# Reworking a Nanobody Against a Bacterial RelE/ParE Family Toxin

The target is a RelE/ParE family toxin from a bacterial type II toxin-antitoxin system.

Target sequence: MPSKKVGLHEAAFAEAQAAYDWYATRNPAAAAAFIDELDHAIEQIGMFPDTGPSHLSGTRRYVMRRFPFTVIYRERERTIEIVAVAHARRRPGYWKERLKH

Starting nanobody, the binder: QVQLQESGGGLVQAGGSLRLSCAASGRTLSITVIGWFRQAPGKEREFVAAVSWRSGKTYYADSVKGRFTISRDNAKNTVFLQMNSLKPEDTAVYYCAGQYGASRVRSPDFYNYWGKGTQVTVSS

Structure prediction before any mutation:
């Protein structure tokens, strides 16, 4: 099946970085596992974007299994955009402003 | 976000060898494939080789198979391209590139970040 280029919104990149840094200062093994699982999620989203459940405002989600984060993404004509790496404690939809561009 | 910097280019005689390095500055978070591309004057940028961070799987253009070897550092911040048995047609600017997702590793359009390039010149 044809796949689309994956991109990360700047804020989603910052969220992933912050999560990694948090784990790295507490448990390096957890930080490594977080990155492994996030990279796997991004690969799956890129290869199979239609398999994620529908979410708010026309997005889809990929729930990380071992960490309290959900990868929020949307499919565009030529790309798949990762809009957020959302911690479970954040308000649903806090990232909606990122969709306006 | 991610900066990629190539080094190791230069002038070499045909039959010689060079080793290129690609260093990722900052974090390489969520970049899943690092690839090498090259561009000769008057030609389009072409795929050379790529490696997946997660699996270590390698990919090569047919024109370089058996001569070039891509590898990654255990620290996961540096990728190398060992170029042996160099030919004049290998002369080009070589670019390191990174992509999310690991899709279409041979297509430059799928790469999100690019280095500035390093010149490789192979004299006959």
């Amino acid at each position: 099946m044809p796949s689309k280029k994956v991109g990360l919104h700047e804020a989603a990149f910052a969220e992933a970085q912050a999560a990694y840094d948090w784990y790295a200062t507490r448990n390096p093994a957890a930080a490594a596992a977080f990155i492994d699982e996030l990279d796997h999620a991004i690969e799956q989203i890129g290869m199979f974007p239609d398999t994620g459940p529908s979410h708010l405002s026309g997005t889809r989600r990929y729930v990380m299994r071992r960490f309290p984060f959900t990868v929020i993404y949307r499919e565009r004509e030529r790309t798949i955009e990762i809009v957020a790496v959302a911690h479970a404690r954040r308000r649903p939809g806090y990232w909606k402003e990122r969709l306006k561009h | 976000q991610v900066q990629l910097q190539e080094s190791g280019g230069g002038l070499v005689q045909a039959g010689g060898s060079l080793r290129l390095s690609c260093a990722a500055s900052g974090r390489t978070l969520s970049i899943t494939v690092i690839g090498w591309f090259r561009q000769a004057p008057g030609k389009e940028r072409e795929f050379v080789a790529a490696v997946s961070w997660r699996s270590g799987k390698t990919y090569y253009a047919d024109s370089v198979k058996g001569r070039f070897t891509i590898s990654r550092d255990n620290a996961k911040n540096t990728v190398f391209l060992q170029m042996n048995s160099l030919k004049p047609e290998d002369t080009a600017v070589y670019y390191c590139a990174g992509q999310y997702g690991a899709s279409r590793v041979r297509s430059p359009d799928f790469y999100n970040y690019w280095g500035k390039g390093t010149q490789v010149t192979v004299s006959s």

Every structure and every outcome below is a computed prediction of binding; none was measured in an assay.

## 1. S103Y

The starting nanobody is the first baseline, and residues are numbered sequentially along each chain. Ser103 sits in CDR3, the third of the binder's variable loops, where its small hydroxyl side chain hydrogen-bonds to the toxin's Ser3. The swap puts a large aromatic phenol in its place.

The predicted binding call for S103Y is weakened relative to the baseline, and by a wide margin, so the baseline stands. The model does not settle on a trustworthy bound arrangement for this mutant, which leaves no new contacts to describe. A likely reason is size: the tyrosine may not fit where the small serine did.

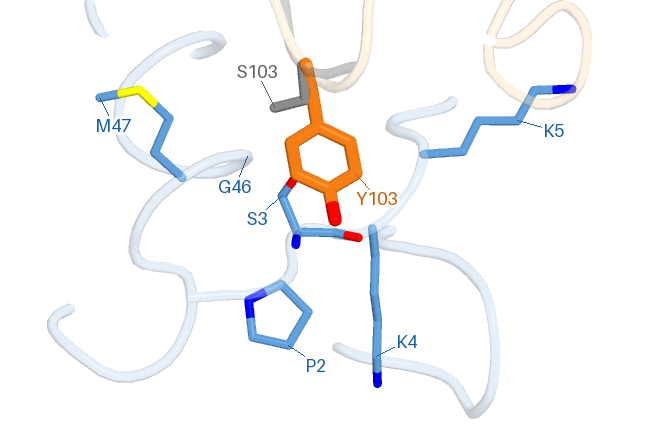
S103Y laid onto the baseline's pose, with the old side chain in gray, the new one in orange and the toxin's Ser3, Lys4, Lys5, Gly46 and Met47 in blue. Each close-up shows one of several predicted models, with close polar atoms joined by dashes; the text follows the consensus of the predictions, so the two can differ.

## 2. Y113F

Tyr113 lies near the end of CDR3 and only grazes the toxin's Phe13. The swap removes its hydroxyl and keeps the ring.

Relative to the baseline, Y113F makes the nanobody a better predicted binder of the toxin, and the mutant becomes the new baseline. Phe113 itself has no lasting contact with the target. The changes are elsewhere: the binder's Leu29 now packs on the toxin's Phe13, Asn112 packs on Lys5, and Ser103 trades its bond to Ser3 for one to the backbone of Met47. Val2 and Arg27 of the binder lose their contacts with Phe13 and Gln17 respectively. The effect seems to be indirect, and the contacts do not show how it arises.

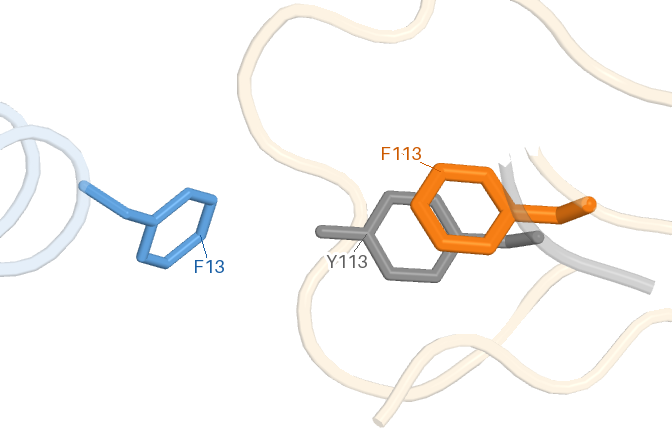
Y113F beside the toxin's Phe13.

## 3. F110R/N112P

Both swaps are in CDR3. Phe110 packs on the toxin's Ser3, Lys4 and Lys5. Asn112 packs on Lys5, and its side chain hydrogen-bonds to the backbone of the toxin's Val6.

Checked computationally, F110R/N112P looks like a severe downgrade, and the baseline is kept. No reliable pose emerges. Arginine would bring positive charge towards two lysines, and proline cannot supply the hydrogen bond that asparagine's side chain makes. Either loss could plausibly hurt, but the swaps were made together and their effects cannot be separated.

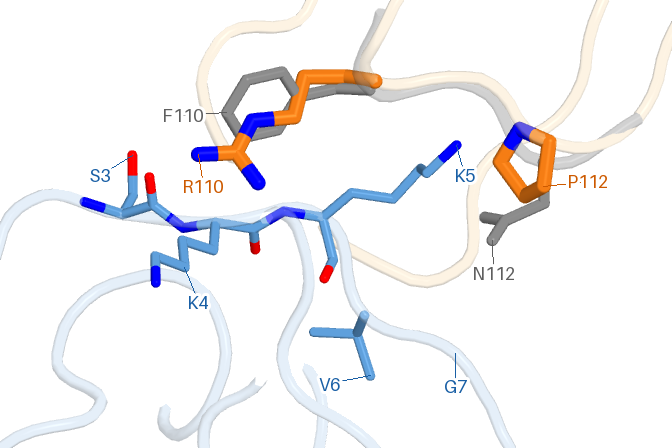
F110R/N112P laid onto the baseline's pose, near the toxin's Ser3, Lys4, Lys5 and Val6.

## 4. R27F

Arg27, in CDR1, forms a salt bridge with the toxin's Glu10 and packs on Phe13. The swap exchanges a long, positively charged side chain for an uncharged aromatic one.

The predicted binding call for R27F is strongly weakened relative to the baseline, which therefore stays in place. Phe27 still packs on the toxin's Phe13, but the salt bridge is gone and the whole binding pose shifts. Leu29 of the binder loses its packing on Phe13, Ala16 and Gln17. The lost charge attraction to Glu10 may be part of the cause.

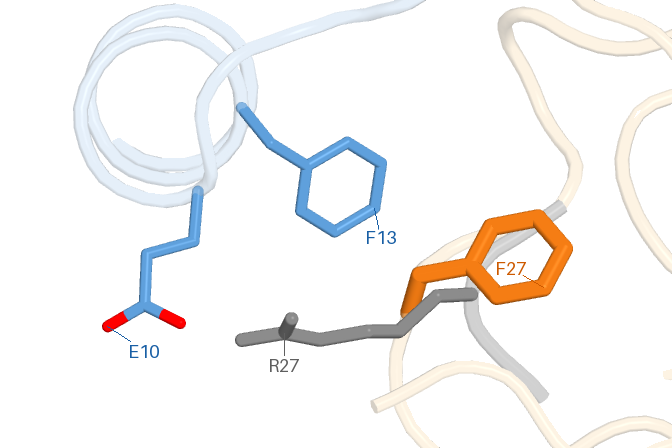
R27F beside the toxin's Glu10 and Phe13.

## 5. R54D

Arg54, in CDR2, is heavily engaged. It forms salt bridges with the toxin's Asp36 and Glu43, hydrogen-bonds to His40 and to the backbone of Asp36, and packs on Asp39 and His40. The swap reverses its charge.

Relative to the baseline, R54D makes the nanobody a far poorer predicted binder, and the baseline is unchanged. The model finds no dependable pose for the mutant. The likely reason is electrostatic: an aspartate here would face the toxin's Asp36, Asp39 and Glu43, so attraction would give way to repulsion.

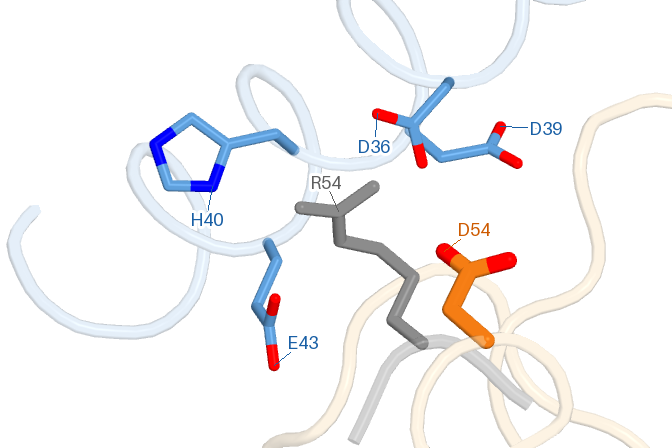
R54D laid onto the baseline's pose, facing the toxin's Asp36, Asp39, His40 and Glu43.

## 6. F110V

Phe110 returns, this time on its own. In the baseline its ring packs on the toxin's Ser3, Lys4 and Lys5. Valine is also nonpolar, but it is smaller and has no ring.

In the computed comparison F110V looks like a large downgrade, so the baseline carries on. Again the prediction gives no pose firm enough to read contacts from. Because valine keeps the nonpolar character, the loss probably reflects missing size or aromaticity.

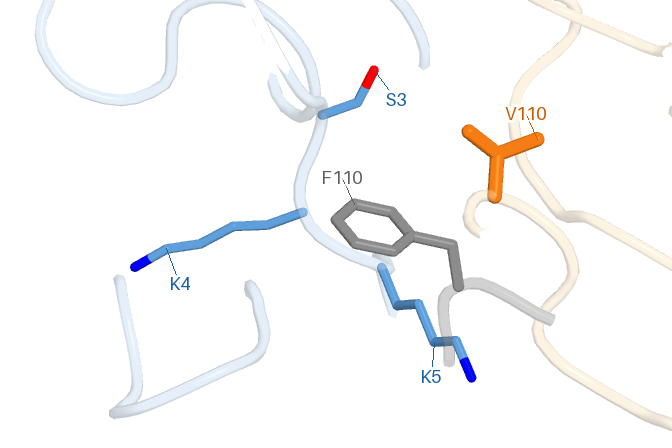
F110V near the toxin's Ser3, Lys4 and Lys5.

## 7. S30L/S52K

Ser30, in CDR1, hydrogen-bonds to the toxin's Asp39. Ser52, in CDR2, has no lasting contact with the target. One swap introduces a greasy side chain, the other a positive charge.

The predicted binding call for S30L/S52K is improved relative to the baseline, and the double mutant becomes the new baseline. Leu30 packs on the toxin's Phe13, Leu38 and Ile42, while Lys52 forms a salt bridge with Glu43. Arg54 also adjusts, gaining a salt bridge with Asp39 and packing on Ile35 but losing its bond to the backbone of Asp36. Both new side chains suit their surroundings, nonpolar against nonpolar and positive against negative, though the gain cannot be assigned to either one.

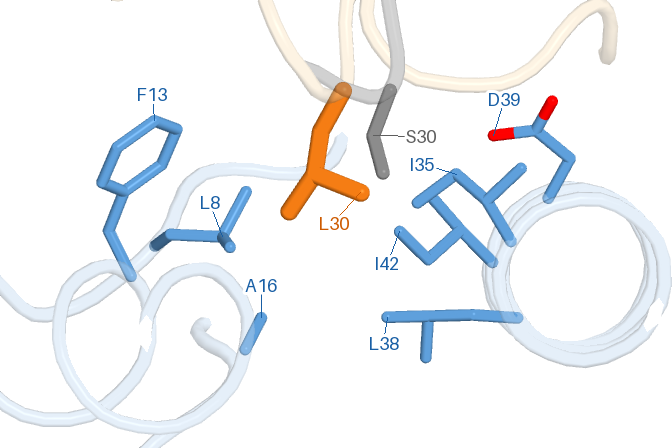
S30L near the toxin's Phe13, Leu38, Asp39 and Ile42.

## 8. L30Y

Leu30 now packs on the toxin's Phe13, Leu38 and Ile42. The swap offers a larger aromatic side chain with a polar hydroxyl at its tip.

Relative to the baseline, L30Y makes the nanobody a much poorer predicted binder, and the baseline holds. Yet Tyr30 appears well occupied: it packs on the toxin's Phe13, Ala16, Gln17, Ile35 and Leu38, and its side chain hydrogen-bonds to the backbone of Ala16 and Gln17. The one listed loss is Leu29's packing on Phe13. These contacts do not explain so large a drop.

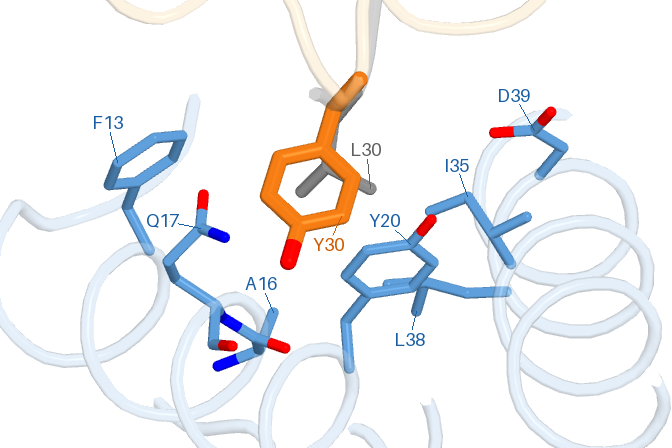
L30Y among the toxin's Phe13, Ala16, Gln17, Ile35 and Leu38.

## 9. S103Y

This swap is the same as in the first trial, now made in a baseline that carries Y113F and S30L/S52K. Here Ser103 packs on the toxin's Gly46 and Met47 and hydrogen-bonds to the backbone of Met47.

Checked in the model, S103Y now looks like an upgrade, and it becomes the new baseline. Tyr103 packs on the toxin's Ser3, Lys4, Glu43, Gly46 and Met47, and its side chain hydrogen-bonds to the backbone of Lys4 and Val6. Lys52 loses its salt bridge with Glu43, evidently a tolerable cost. The larger side chain probably helps by reaching more of the surface, and the contrast with the first trial suggests that its value depends on the surrounding sequence.

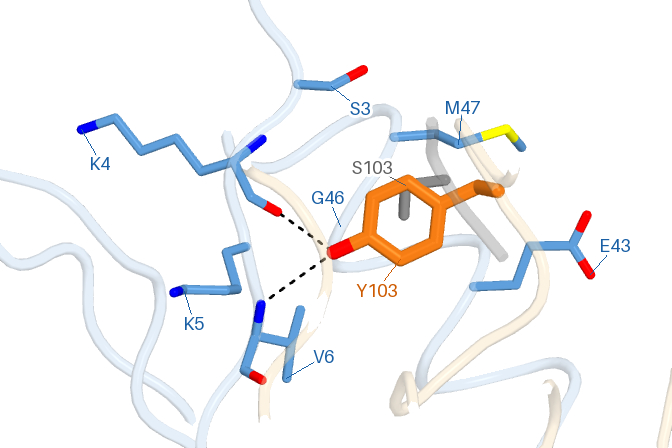
S103Y in the later baseline, near the toxin's Ser3, Lys4, Val6, Glu43, Gly46 and Met47.

## 10. Y103E

Tyr103 now spans the toxin's Ser3, Lys4, Glu43, Gly46 and Met47, with hydrogen bonds to the backbone of Lys4 and Val6. Glutamate is smaller, has no ring and carries a negative charge.

The predicted binding call for Y103E is far weaker relative to the baseline, which remains as it was. Glu103 keeps only its packing on the toxin's Met47, while the binder's Thr32 gains contact with Asp39. The lost ring contacts probably matter, and a negative charge is a poor match for nearby Glu43.

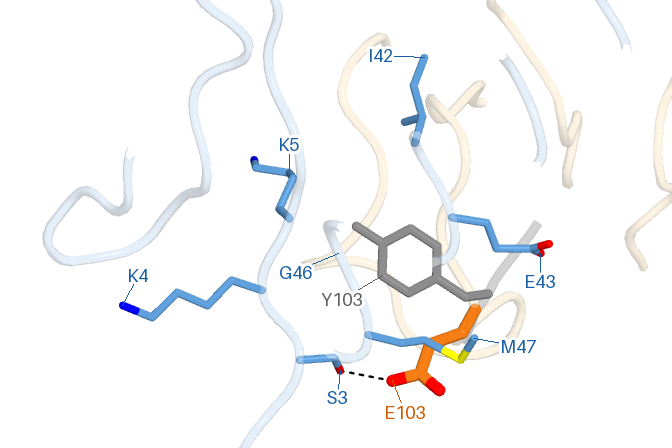
Y103E near the toxin's Ser3, Lys4, Glu43, Gly46 and Met47.

## 11. L29Y/G101Y

Leu29, in CDR1, packs on the toxin's Phe13, Gln17, Tyr20 and Ile35. Gly101, in CDR3, just brushes Ile42. Both become tyrosine.

Relative to the baseline, L29Y/G101Y makes the nanobody a far poorer predicted binder, and the baseline stays. No trustworthy pose is produced. Adding bulk at two places may be more than the interface can absorb, but this double mutant cannot show which swap does the damage.

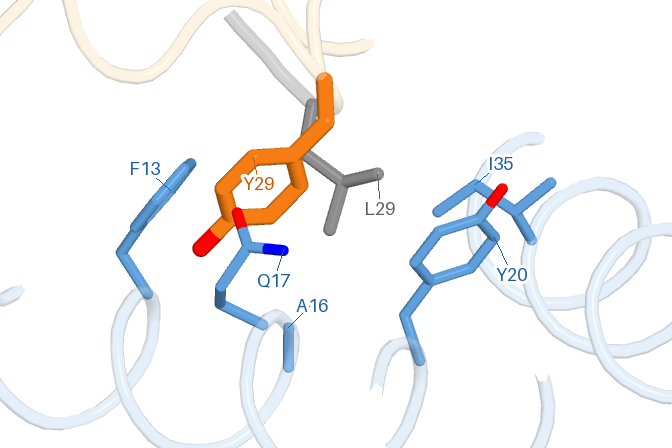
L29Y laid onto the baseline's pose, near the toxin's Phe13, Ala16, Gln17, Tyr20 and Ile35.

## 12. Y100W

Tyr100, in CDR3, packs on the toxin's Leu8. Tryptophan is also aromatic but larger.

In the computed comparison Y100W looks like a clear downgrade, though not a collapse, and the baseline is retained. Trp100 keeps Leu8 and adds packing on the toxin's Phe13, and Thr32 of the binder gains Asp39. Meanwhile Tyr103 loses its packing on Lys4 and its hydrogen bond to the backbone of Val6. The bulkier ring may gain its own contact at the expense of its neighbor's.

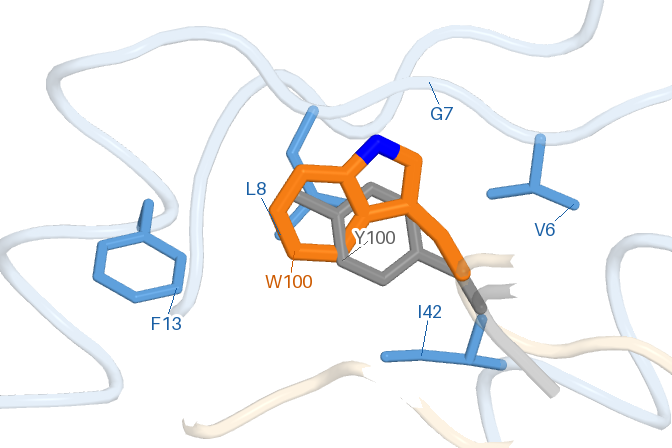
Y100W near the toxin's Val6, Gly7, Leu8 and Phe13.

## 13. Q99R

Gln99 opens this stretch of CDR3 and has no lasting contact with the toxin. The swap adds length and positive charge.

The predicted binding call for Q99R is improved relative to the baseline, and the mutant becomes the new baseline. Arg99 does not touch the target either. The listed changes are both losses: Leu30's packing on the toxin's Leu8, and Tyr103's hydrogen bond to the backbone of Val6. The contacts therefore give no reason for the gain.

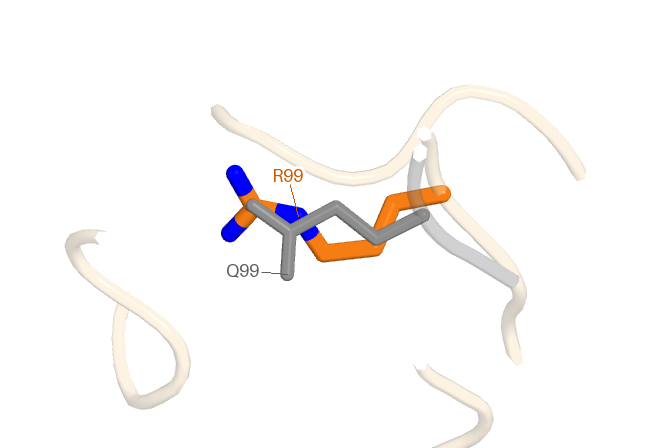
Q99R, with no toxin residue close enough to be drawn.

## 14. R27S/T32S

Both positions are in CDR1. Arg27 now packs on the toxin's Phe13 without a listed salt bridge to Glu10, and Thr32 lightly touches Asp39.

Relative to the baseline, R27S/T32S makes the nanobody an equivalent predicted binder, and the baseline is not replaced. Ser27 still packs on the toxin's Phe13, Ser32 hydrogen-bonds to Asp39, and Arg54 gains packing on Asp39. With no salt bridge at position 27 left to lose, trimming that side chain may simply cost less here.

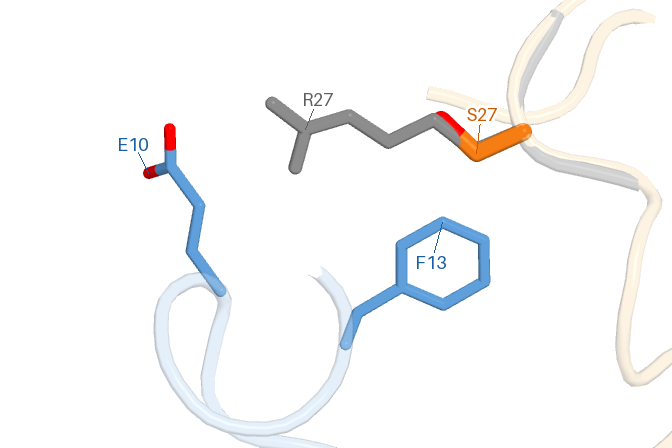
R27S beside the toxin's Glu10 and Phe13.

## 15. G101Y

Gly101 skims the toxin's Ile42 and Glu43. Here its swap to tyrosine is made alone.

Checked in the model, G101Y looks like a major downgrade, and the baseline stands. Tyr101 hydrogen-bonds to the toxin's Ser3 and packs on Val6, Glu43 and Gly46, and Leu30 regains Leu8. But Tyr103 loses its packing on Lys4 and Glu43 and its hydrogen bond to the backbone of Lys4. The new ring probably crowds Tyr103 out of surface it was using.

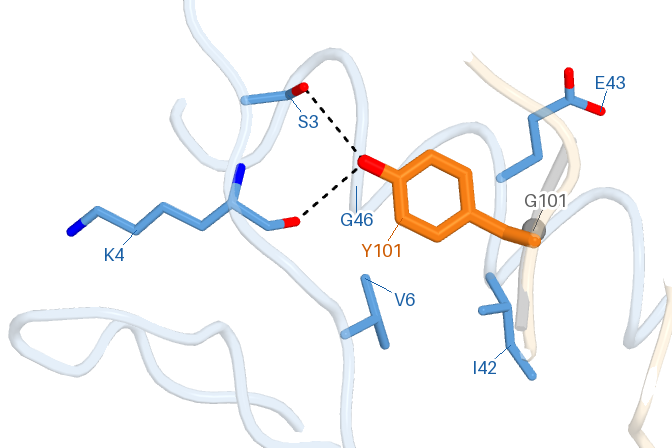
G101Y near the toxin's Ser3, Val6, Glu43 and Gly46.

## 16. T32I

Thr32, in CDR1, makes slight contact with the toxin's Asp39. Isoleucine is similarly branched but lacks the hydroxyl.

The predicted binding call for T32I is essentially unchanged relative to the baseline, which is kept. Ile32 packs on Asp39 more firmly, but a nonpolar side chain gains little from a charged partner, which may be why the extra contact brings no benefit.

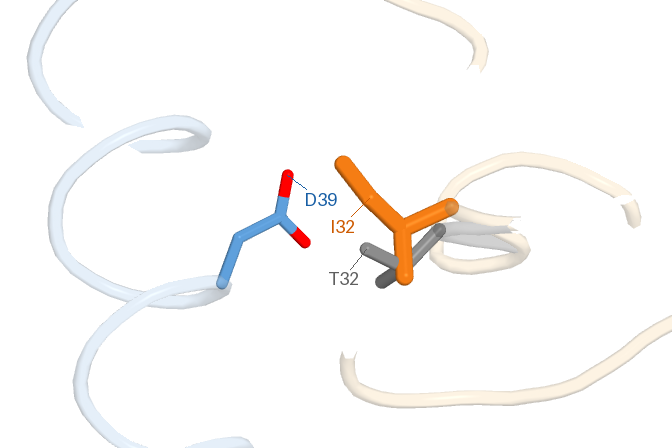
T32I beside the toxin's Asp39.

## 17. G101P

Gly101 still only brushes the toxin's Ile42 and Glu43. Proline adds a compact ring and restricts the backbone.

Relative to the baseline, G101P makes the nanobody a far poorer predicted binder, and the baseline remains. Pro101 packs on the toxin's Asp39, Ile42 and Glu43, and Leu30 again reaches Leu8. Tyr103, however, loses its packing on Lys4 and Glu43 and its hydrogen bond to the backbone of Lys4, the same losses seen with G101Y. Glycine's lack of a side chain may be what leaves Tyr103 its place.

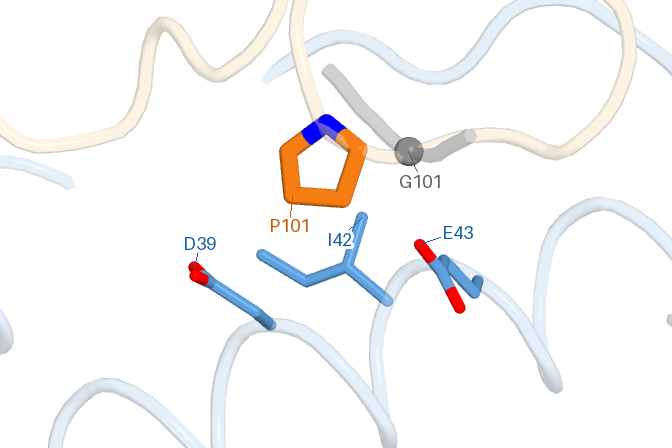
G101P near the toxin's Asp39, Ile42 and Glu43.

## 18. Y100F

Tyr100 packs on the toxin's Gly7 and Leu8. The swap removes the hydroxyl and leaves the ring.

In the computed comparison Y100F looks like a wash, and the baseline is left alone. Phe100 packs on the same two residues. The ring probably does most of the work here, with the hydroxyl adding little.

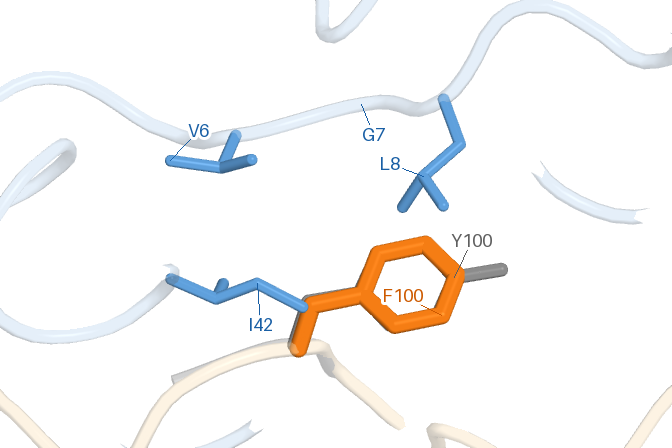
Y100F near the toxin's Val6, Gly7, Leu8 and Ile42.

## 19. F110Y

Phe110 packs on the toxin's Ser3, Lys4 and Lys5. Tyrosine keeps the ring and adds a hydroxyl.

The predicted binding call for F110Y is about level with the baseline, so the baseline is not replaced. Tyr110 keeps all three packing contacts and adds hydrogen bonds to the side chain and backbone of Ser3. The ring appears to be what counts, since the added polar contacts bring no predicted gain.

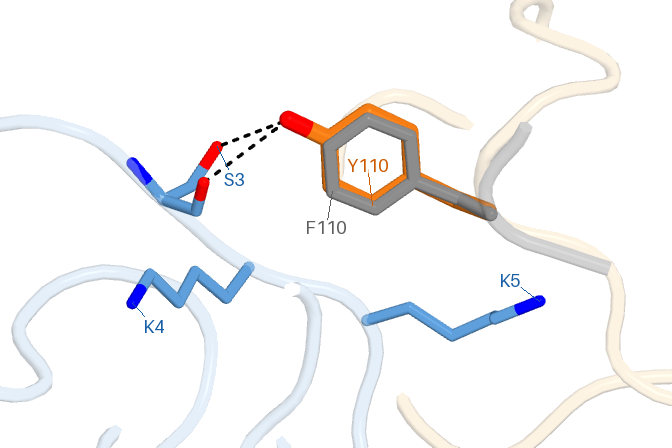
F110Y near the toxin's Ser3, Lys4 and Lys5.

## The best design

The overall best is the baseline set by Q99R. It carries S30L, S52K, Q99R, S103Y and Y113F, and is predicted to bind far better than the starting nanobody, through an interface the model places with confidence.

Final nanobody: QVQLQESGGGLVQAGGSLRLSCAASGRTLLITVIGWFRQAPGKEREFVAAVKWRSGKTYYADSVKGRFTISRDNAKNTVFLQMNSLKPEDTAVYYCAGRYGAYRVRSPDFYNFWGKGTQVTVSS

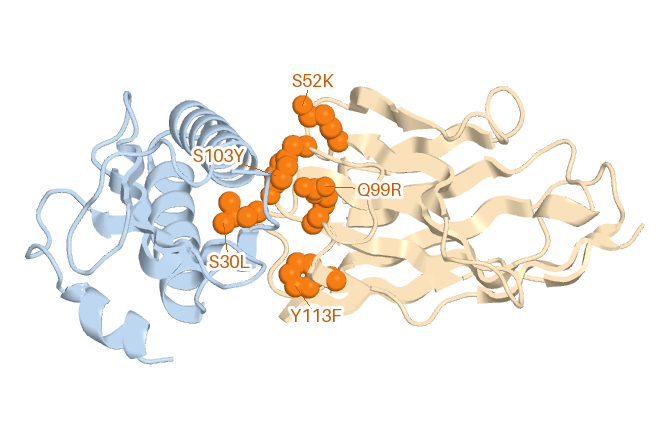
The whole final complex, with the toxin in pale blue, the nanobody in pale orange and the side chains that differ from the start as orange spheres.

## What this target wants from a binder

The toxin presents a nonpolar patch, an acidic patch beside it and a short lysine-bearing stretch, and the predictions favor a different kind of side chain for each.

At the nonpolar patch, around the toxin's Phe13, Ile35, Leu38 and Ile42, they favor leucine at binder positions 29 and 30. Tyrosine at 30 is predicted to be much worse despite good contacts. Tyrosine at 29 was tried only together with G101Y, which fails alone, so its own effect is unknown.

Facing the toxin's Asp36, Asp39 and Glu43, position 54 calls for a positive charge; an acid there is to be avoided. Lys52 arrived with Leu30, so its separate value is unproven.

Along the toxin's Ser3, Lys4 and Lys5, position 110 needs an aromatic ring: phenylalanine and tyrosine are predicted to be equivalent, while valine fails. Arginine failed alongside N112P, which leaves its own effect and the need for Asn112 unsettled. Tyrosine at 103 is favored in the later sequence but not in the original one, and glutamate is disfavored. At 100, facing Gly7 and Leu8, phenylalanine matches tyrosine, while tryptophan is worse.

Gly101 is best left alone, since both tyrosine and proline there disturb Tyr103. Position 32 looks tolerant. Position 27 depends on context: phenylalanine was costly early, while serine, paired with T32S, was neutral later. Finally, Y113F and Q99R are predicted to help without touching the toxin, a reminder that a contact list does not capture everything that matters.